# Fitting a helical minibinder to ribosomal protein uL16

How does a small protein cover exposed aromatic rings when charged side chains lie all around them? This site on uL16, a protein of the large ribosomal subunit, mixes phenylalanine, tryptophan and isoleucine with arginines and acids. A binder has to shield the oily surfaces from water without stranding a charge away from both solvent and a partner.

The target sequence is: MLLQPKRTKFRKMHKGRNRGTKVNDNISFGQFALKAISRGRLKSCQIEAARRAISRAIKRQGKIWIRVFPDKPITKKPLEVRMGKGKGNVEYWVALIQPGKILYEINGVPKELAYNAFKLGASKLPVKTTLIGR

The starting binder sequence is: SEEADEMRARIDQFFEKVALQLDPDFVLDMAESAVELRLKDPDDRQELFDFARERYEEKKAQQ

Backbone model:
Amino acid sequence: MLLQPKRTKFRKMHKGRNRGTKVNDNISFGQFALKAISRGRLKSCQIEAARRAISRAIKRQGKIWIRVFPDKPITKKPLEVRMGKGKGNVEYWVALIQPGKILYEINGVPKELAYNAFKLGASKLPVKTTLIGR
Amino acid sequence: SEEADEMRARIDQFFEKVALQLDPDFVLDMAESAVELRLKDPDDRQELFDFARERYEEKKAQQ
């Protein structure tokens, strides 16, 4: 009756915690952006591949901003059969992605080129995405 | 500022750790995007752009 409970209770009242890792992100720099609509992890190589695909499609004429940073290391253990002295090495780095996170922004290109570029970039990523513009 | 100091450390970390198996061009794009997103003061931005570019040139020279 007096205070509203915190927003991260059980799923039934505040389902936002499990889905509340969704970010409300908006375009900050460019005219067009690629936004994630599903949750996932992006490997650094996937982020690089998508950036490369976008850059090639726009012929390096525009500017690309990368809004995701693969700063979480993922280690891989050696095959168990070896049981050798090797400990898990950092195999790759990932960015943890919530729905609504903007992944890339571009500027300096026509709308149709931007859509084609983001379509090619999105094909490199393991999350569902949508294109937004302003 | 403290945000600029934190960003400098993050850029260092990117070029030292994350860039081990990545294209330096990609790491530079990440660093510059982060600077623009996080820092609003033009002088801080320019300082960190120059720092990121400097680290980028160092990595390119090693290859």
């Amino acid at each position: 009756m007096l205070l509203q409970p915190k927003r991260t209770k059980f799923r039934k009242m505040h389902k936002g915690r499990n889905r509340g890792t969704k970010v409300n992100d908006n375009i900050s720099f460019g005219q067009f952006a690629l936004k994630a609509i599903s949750r996932g992890r992006l490997k650094s190589c996937q982020i690089e591949a998508a950036r490369r695909a976008i850059s090639r499609a726009i012929k390096r004429q525009g500017k690309i901003w990368i809004r995701v940073f693969p700063d979480k290391p993922i280690t891989k253990k050696p095959l168990e059969v070896r049981m050798g002295k090797g400990k898990g090495n950092v195999e790759y780095w990932v960015a943890l992605i919530q729905p609504g996170k903007i992944l890339y922004e571009i500027n300096g290109v026509p709308k149709e080129l931007a859509y084609n570029a983001f379509k090619l970039g999105a094909s490199k990523l393991p999350v569902k995405t949508t294109l937004i513009g302003r | 500022s403290e945000e600029a100091d934190e960003m400098r450390a993050r850029i260092d970390q990117f070029f030292e750790k994350v860039a081990l198996q990545l294209d330096p061009d990609f790491v530079l794009d990440m660093a510059e995007s982060a600077v623009e997103l996080r820092l609003k003061d033009p002088d801080d931005r320019q300082e960190l752009f120059d720092f990121a570019r400097e680290r980028y040139e160092e990595k390119k020279a090693q290859q």

The binder meets the target with two helices and the loop between them. Each mutant is made from, and compared with, the best design so far, called the template. All structures and binding outcomes here come from computation, and none has been measured.

## The loop and the second helix

What does arginine in place of Asp23 do in the binder's loop? Predicted affinity stays about the same, and the template is kept. Asp23 makes a backbone hydrogen bond to the target's Glu48 but also brings two negative charges together. Arg23 loses that bond and lies near the target's Arg52, so the swap seems to trade one repulsion for another.

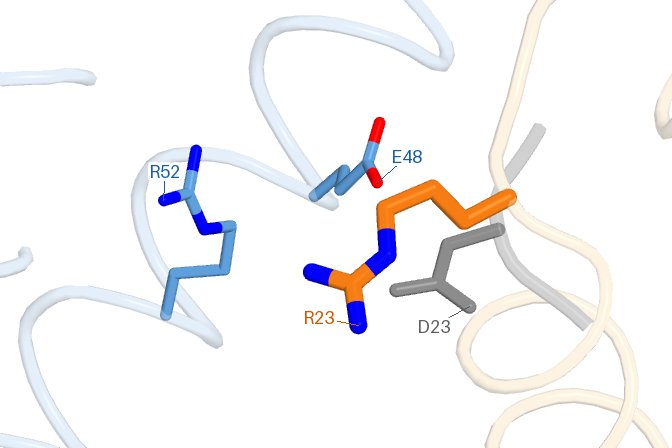
Arginine in place of Asp23, with the old side chain in gray, the new one in orange, and the target's Glu48 and Arg52 in blue. Here and below, any dashes link polar atoms that lie close in one sampled model; some don't hold up in repeat predictions, and the text doesn't count them.

How does the second helix take tyrosine in place of Glu36? The swap is predicted to weaken binding. Glu36 rests against the target's Phe29 and Trp65 and hydrogen-bonds to the latter, whereas the mutant cannot be placed reliably on the target. A bulky ring may be unable to reproduce the way the carboxylate meets the tryptophan.

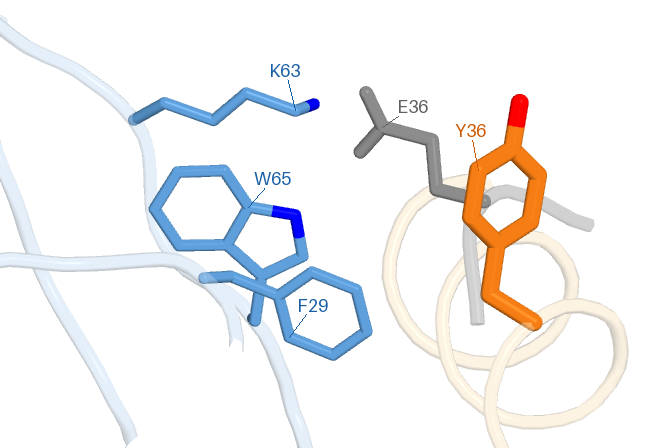
Tyrosine in place of Glu36, with the target's Phe29, Lys63 and Trp65.

And tyrosine in place of Ser33, one turn earlier? Computed binding goes down. The small serine sits against the target's Ile66 and hydrogen-bonds to its backbone. The mutant has no trustworthy bound arrangement, plausibly because so close an approach to a strand leaves little room for a ring.

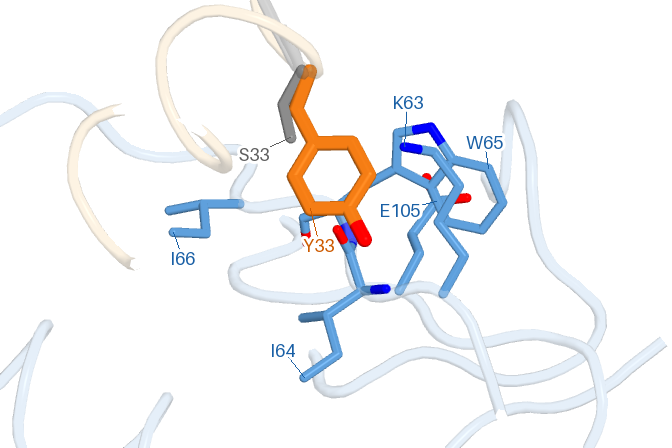
Tyrosine in place of Ser33, laid onto the template's pose, with target residues including Ile64, Trp65 and Ile66.

## Along the edges of the two helices

What comes of methionine in place of Gln13, in the first helix? Predicted affinity increases, and this mutant becomes the template. Gln13 has no lasting contact with the target, while Met13 lies against the target's Asp71 and Trp93. A flexible, nonpolar side chain sheds water more easily than an amide, which probably makes it a better cover for the tryptophan ring.

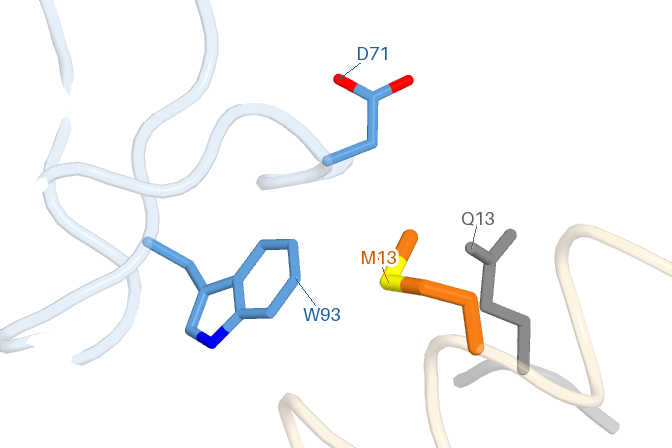
Methionine in place of Gln13, with the target's Asp71 and Trp93.

What if the second helix receives both serine in place of Asp29 and methionine in place of Leu37? This mutant is less likely to bind, by the model, and neither swap is kept. In the template, Asp29 forms a salt bridge with the target's Arg51, and Leu37 nestles among the target's Phe29, Arg67 and Phe69. The mutant does not dock convincingly, and this result alone cannot divide the blame.

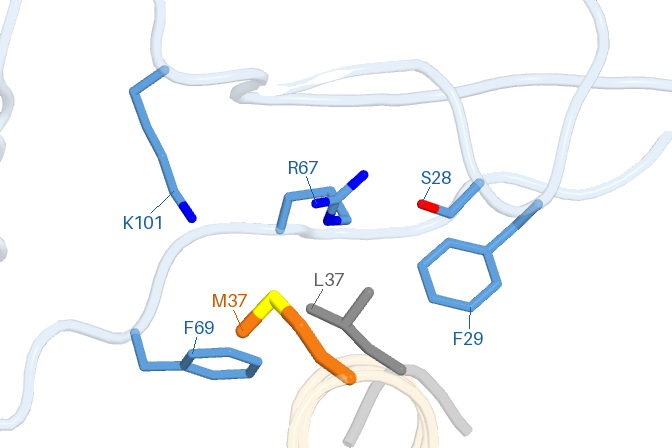
Methionine in place of Leu37, with target residues including Phe29, Arg67 and Phe69.

What does serine in place of Asp29 do alone? Computed binding hardly moves, so the template keeps its aspartate. The salt bridge gives way to a faint brush with the target's Arg51 and Ile66, at little apparent cost, as is common for ion pairs that compete with water. This points to Met37, alone or in combination with Ser29, as the trouble in the double mutant.

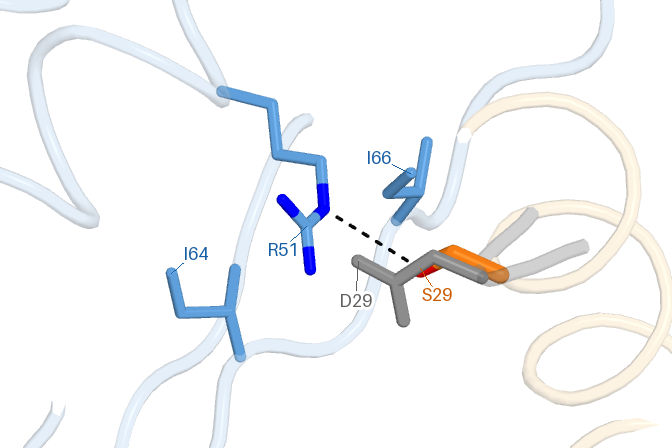
Serine in place of Asp29, with the target's Arg51, Ile64 and Ile66.

How does the binder fare with methionine in place of Lys17 in the first helix, together with glutamate in place of Asp23 in the loop? Predicted affinity increases greatly, and both swaps enter the template. Lys17 leans on the target's Trp93, while Met17 reaches both Trp93 and Pro70. In the outgoing template, Asp23 only puts its charge near the target's Glu48, whereas Glu23 makes a backbone hydrogen bond to that residue.

Elsewhere, the binder's Arg10 and Ser33 gain contact with the target's Phe69, and its Val18 leaves Trp93. Wider nonpolar coverage and a better seated loop could both contribute, but neither swap is tested separately.

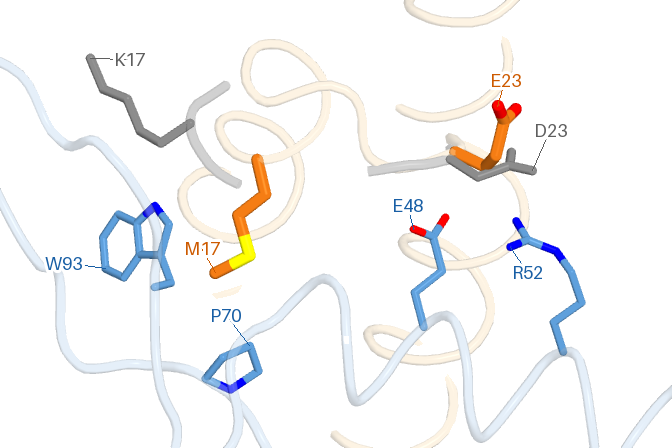
Methionine in place of Lys17 and glutamate in place of Asp23, with the old binder laid onto the new pose beside the target's Glu48, Arg52, Pro70 and Trp93.

## The central face and its borders

What follows from serine in place of Phe14, in the first helix? Computed binding goes down sharply. Ser14 still touches the target's Phe69, as Phe14 does, but the binder's Ser33 and Ala34 lose that ring, and its Asp29 no longer rests on the target's Arg51. The large phenylalanine may therefore help position the second helix as well as covering the target directly.

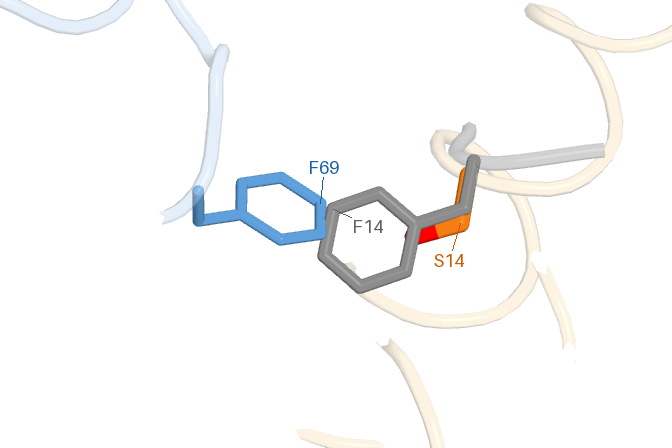
Serine in place of Phe14, with the target's Phe69.

How about lysine in place of Phe26, early in the second helix? The mutant is far less likely to bind, by the model. Phe26 fits among the target's Ile47, Glu48, Arg51 and Ile66, and with lysine no dependable complex emerges. Although lysine might in principle pair with Glu48, it would probably have to bury its charge beside two isoleucines and an arginine.

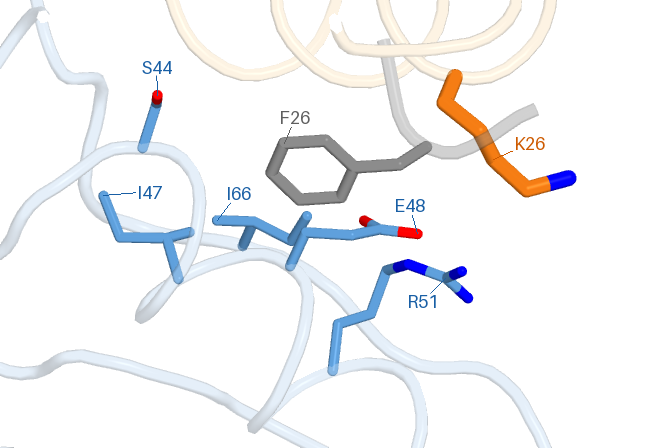
Lysine in place of Phe26, with the target's Ser44, Ile47, Glu48, Arg51 and Ile66.

What is the effect of valine in place of Leu20, at the end of the first helix? Predicted affinity decreases steeply. Leu20 only grazes the target from Val90 to Trp93, and Val20 grazes just Glu91. The binder's Arg10 and Ser33 also come away from the target's Phe69, and its Asp29 from Arg51. Such light local contacts do not explain so large a loss, though valine's poorer fit to helices may play a part.

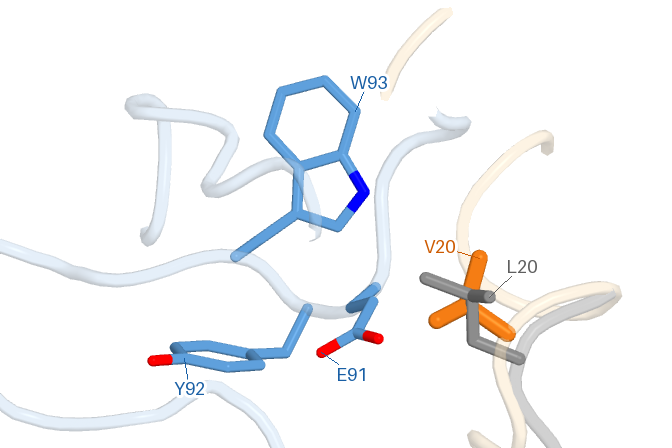
Valine in place of Leu20, with the old binder laid onto the new pose beside the target's Glu91, Tyr92 and Trp93.

Where does alanine in place of Leu37, in the second helix, leave the design? The swap is predicted to weaken binding greatly. Leucine covers the target's Phe29 and Arg67, while alanine scarcely reaches Phe29. Packing is also lost between the binder's Arg10 and the target's Phe69, and between Asp29 and the target's Arg51. Taken with the earlier methionine mutant, this suggests that leucine's size, and perhaps its branched shape, matters here.

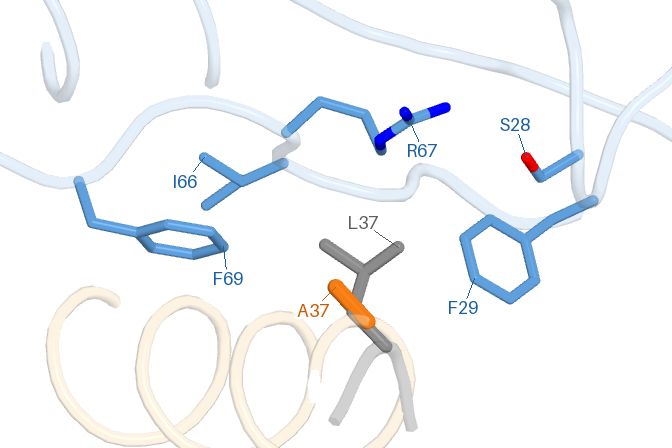
Alanine in place of Leu37, with target residues including Phe29, Arg67 and Phe69.

What happens with aspartate in place of Ser33, in the same helix? Computed binding falls a long way. Asp33 keeps the hydrogen bond to the backbone of the target's Ile66, but it lies against Trp65 instead of Ile66 and Phe69. The binder shifts, and its Asp29 loses its packing against the target's Arg51. As with tyrosine, the likely problem is a tight space, now compounded by a charge.

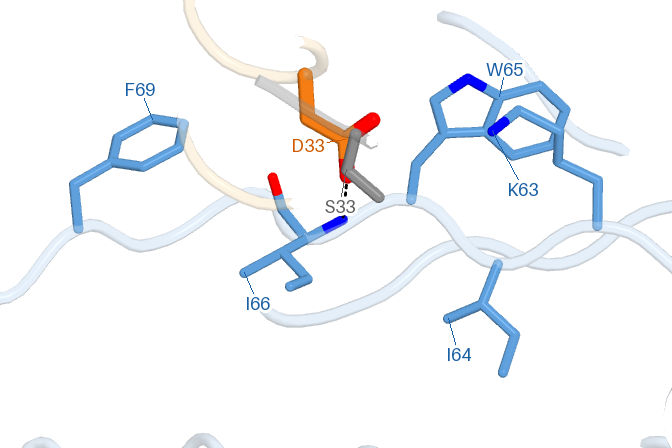
Aspartate in place of Ser33, with target residues including Trp65, Ile66 and Phe69.

## The loop and the helix faces on either side

What does glycine in place of Gln21 bring to the loop? It is predicted to strengthen binding, and the mutant becomes the template. Gln21 has no stable partner on the target, Gly21 only skims the target's Glu48, and the binder's Leu22 loses a contact with the target's Cys45. These changes do not account for the gain. Glycine can adopt backbone angles that strain other residues, so it may ease the turn between the helices.

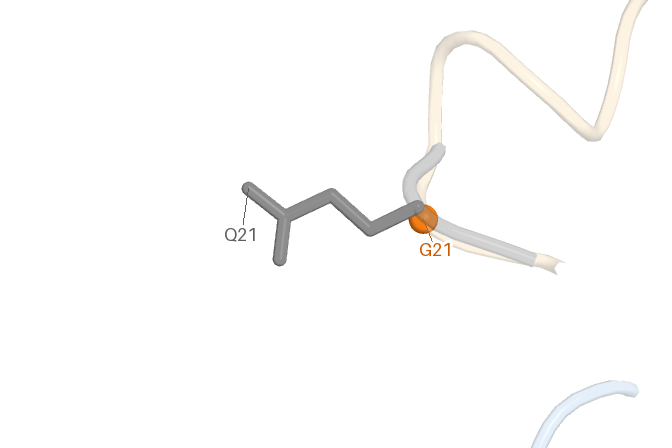
Glycine in place of Gln21, with no target residue close enough to be drawn.

How does the first helix respond to isoleucine in place of Phe14? Predicted affinity decreases by a wide margin. Ile14 still meets the target's Phe69, but the binder's Ser33 loses that contact, and a new salt bridge from its Arg10 to the target's Asp71 does not compensate. Since both serine and isoleucine fall short, the position seems to call for a broad, flat ring.

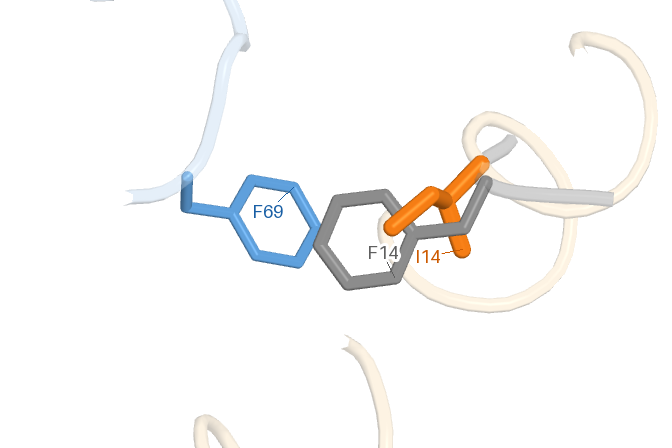
Isoleucine in place of Phe14, with the target's Phe69.

What changes with glutamine in place of Glu23, in the loop? Computed binding is essentially level, and the template retains Glu23. Both residues make the backbone hydrogen bond to the target's Glu48, which suggests that the negative charge is dispensable.

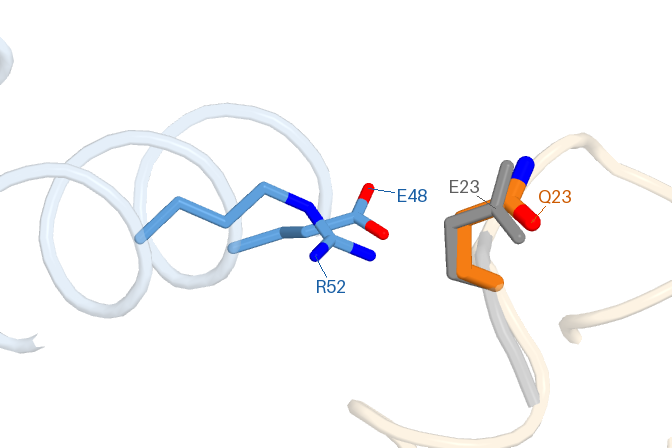
Glutamine in place of Glu23, with the old binder laid onto the new pose beside the target's Glu48 and Arg52.

What about isoleucine in place of Ala34, in the second helix? The mutant is about as likely to bind, by the model, so alanine stays. Either side chain touches the target's Phe69, but with isoleucine the binder's Arg10 loses its contact with that ring. Any benefit from the added bulk may be offset by that loss.

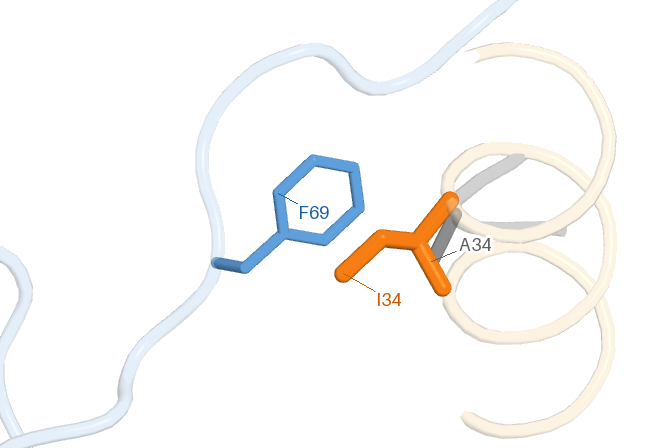
Isoleucine in place of Ala34, with the target's Phe69.

How does tyrosine in place of Phe26 fare in the same helix? Computed binding goes down markedly. Tyr26 keeps the contacts with the target's Ile47, Glu48 and Ile66 but loses Arg51, while the binder's Arg10 leaves the target's Phe69 for a salt bridge with Asp71. The only addition is a hydroxyl, so this pocket appears intolerant of extra length or polarity, in keeping with the lysine result.

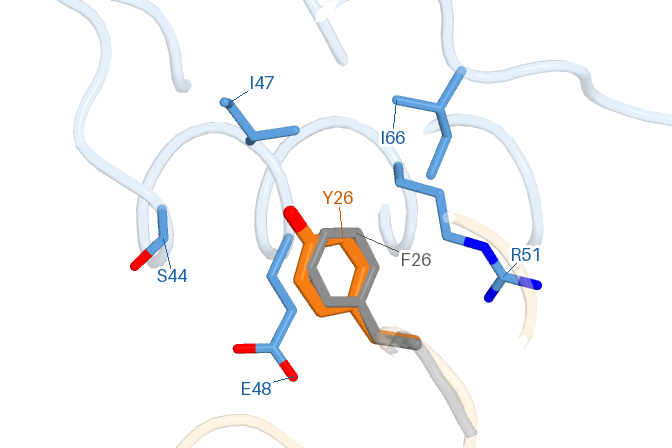
Tyrosine in place of Phe26, with the target's Ser44, Ile47, Glu48, Arg51 and Ile66.

## The interface as a whole

The best design overall carries methionine in place of Gln13, methionine in place of Lys17, glycine in place of Gln21 and glutamate in place of Asp23. Its predicted binding is far stronger than that of the starting binder, and its interface is modelled with confidence.

Its sequence is: SEEADEMRARIDMFFEMVALGLEPDFVLDMAESAVELRLKDPDDRQELFDFARERYEEKKAQQ

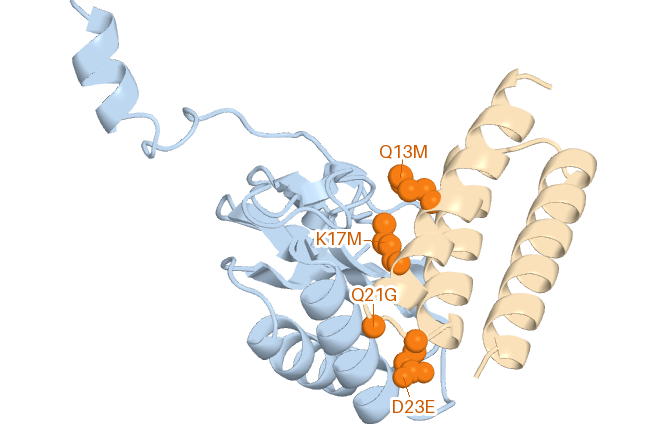
The whole final complex, with the target in pale blue, the binder in pale orange, and the side chains that differ from the start as orange spheres.

The predictions favor a binder built around two phenylalanines, with Phe14 on the target's Phe69 and Phe26 among the target's Ile47, Glu48, Arg51 and Ile66. Along the binder's second helix, they favor a small, neutral serine at 33 to bond with the target's backbone, glutamate at 36 for the target's Trp65, and leucine at 37 over the target's Phe29 and Arg67. On the first helix, they favor leucine at 20 and methionines at 13 and 17 around the target's Trp93, although the evidence for Met17 is shared with Glu23. In the loop, glycine suits position 21, and glutamate and glutamine serve about equally at 23.

The swaps to avoid, by the model, are those that remove the ring at binder position 14, add polarity at 26, put bulk or charge at 33, put tyrosine at 36, or shorten the leucines at 20 and 37. The charges at 23 and 29 and the size of residue 34 appear more negotiable. Across this site, predicted affinity depends more on closely fitted nonpolar surfaces and well-placed hydrogen bonds than on salt bridges.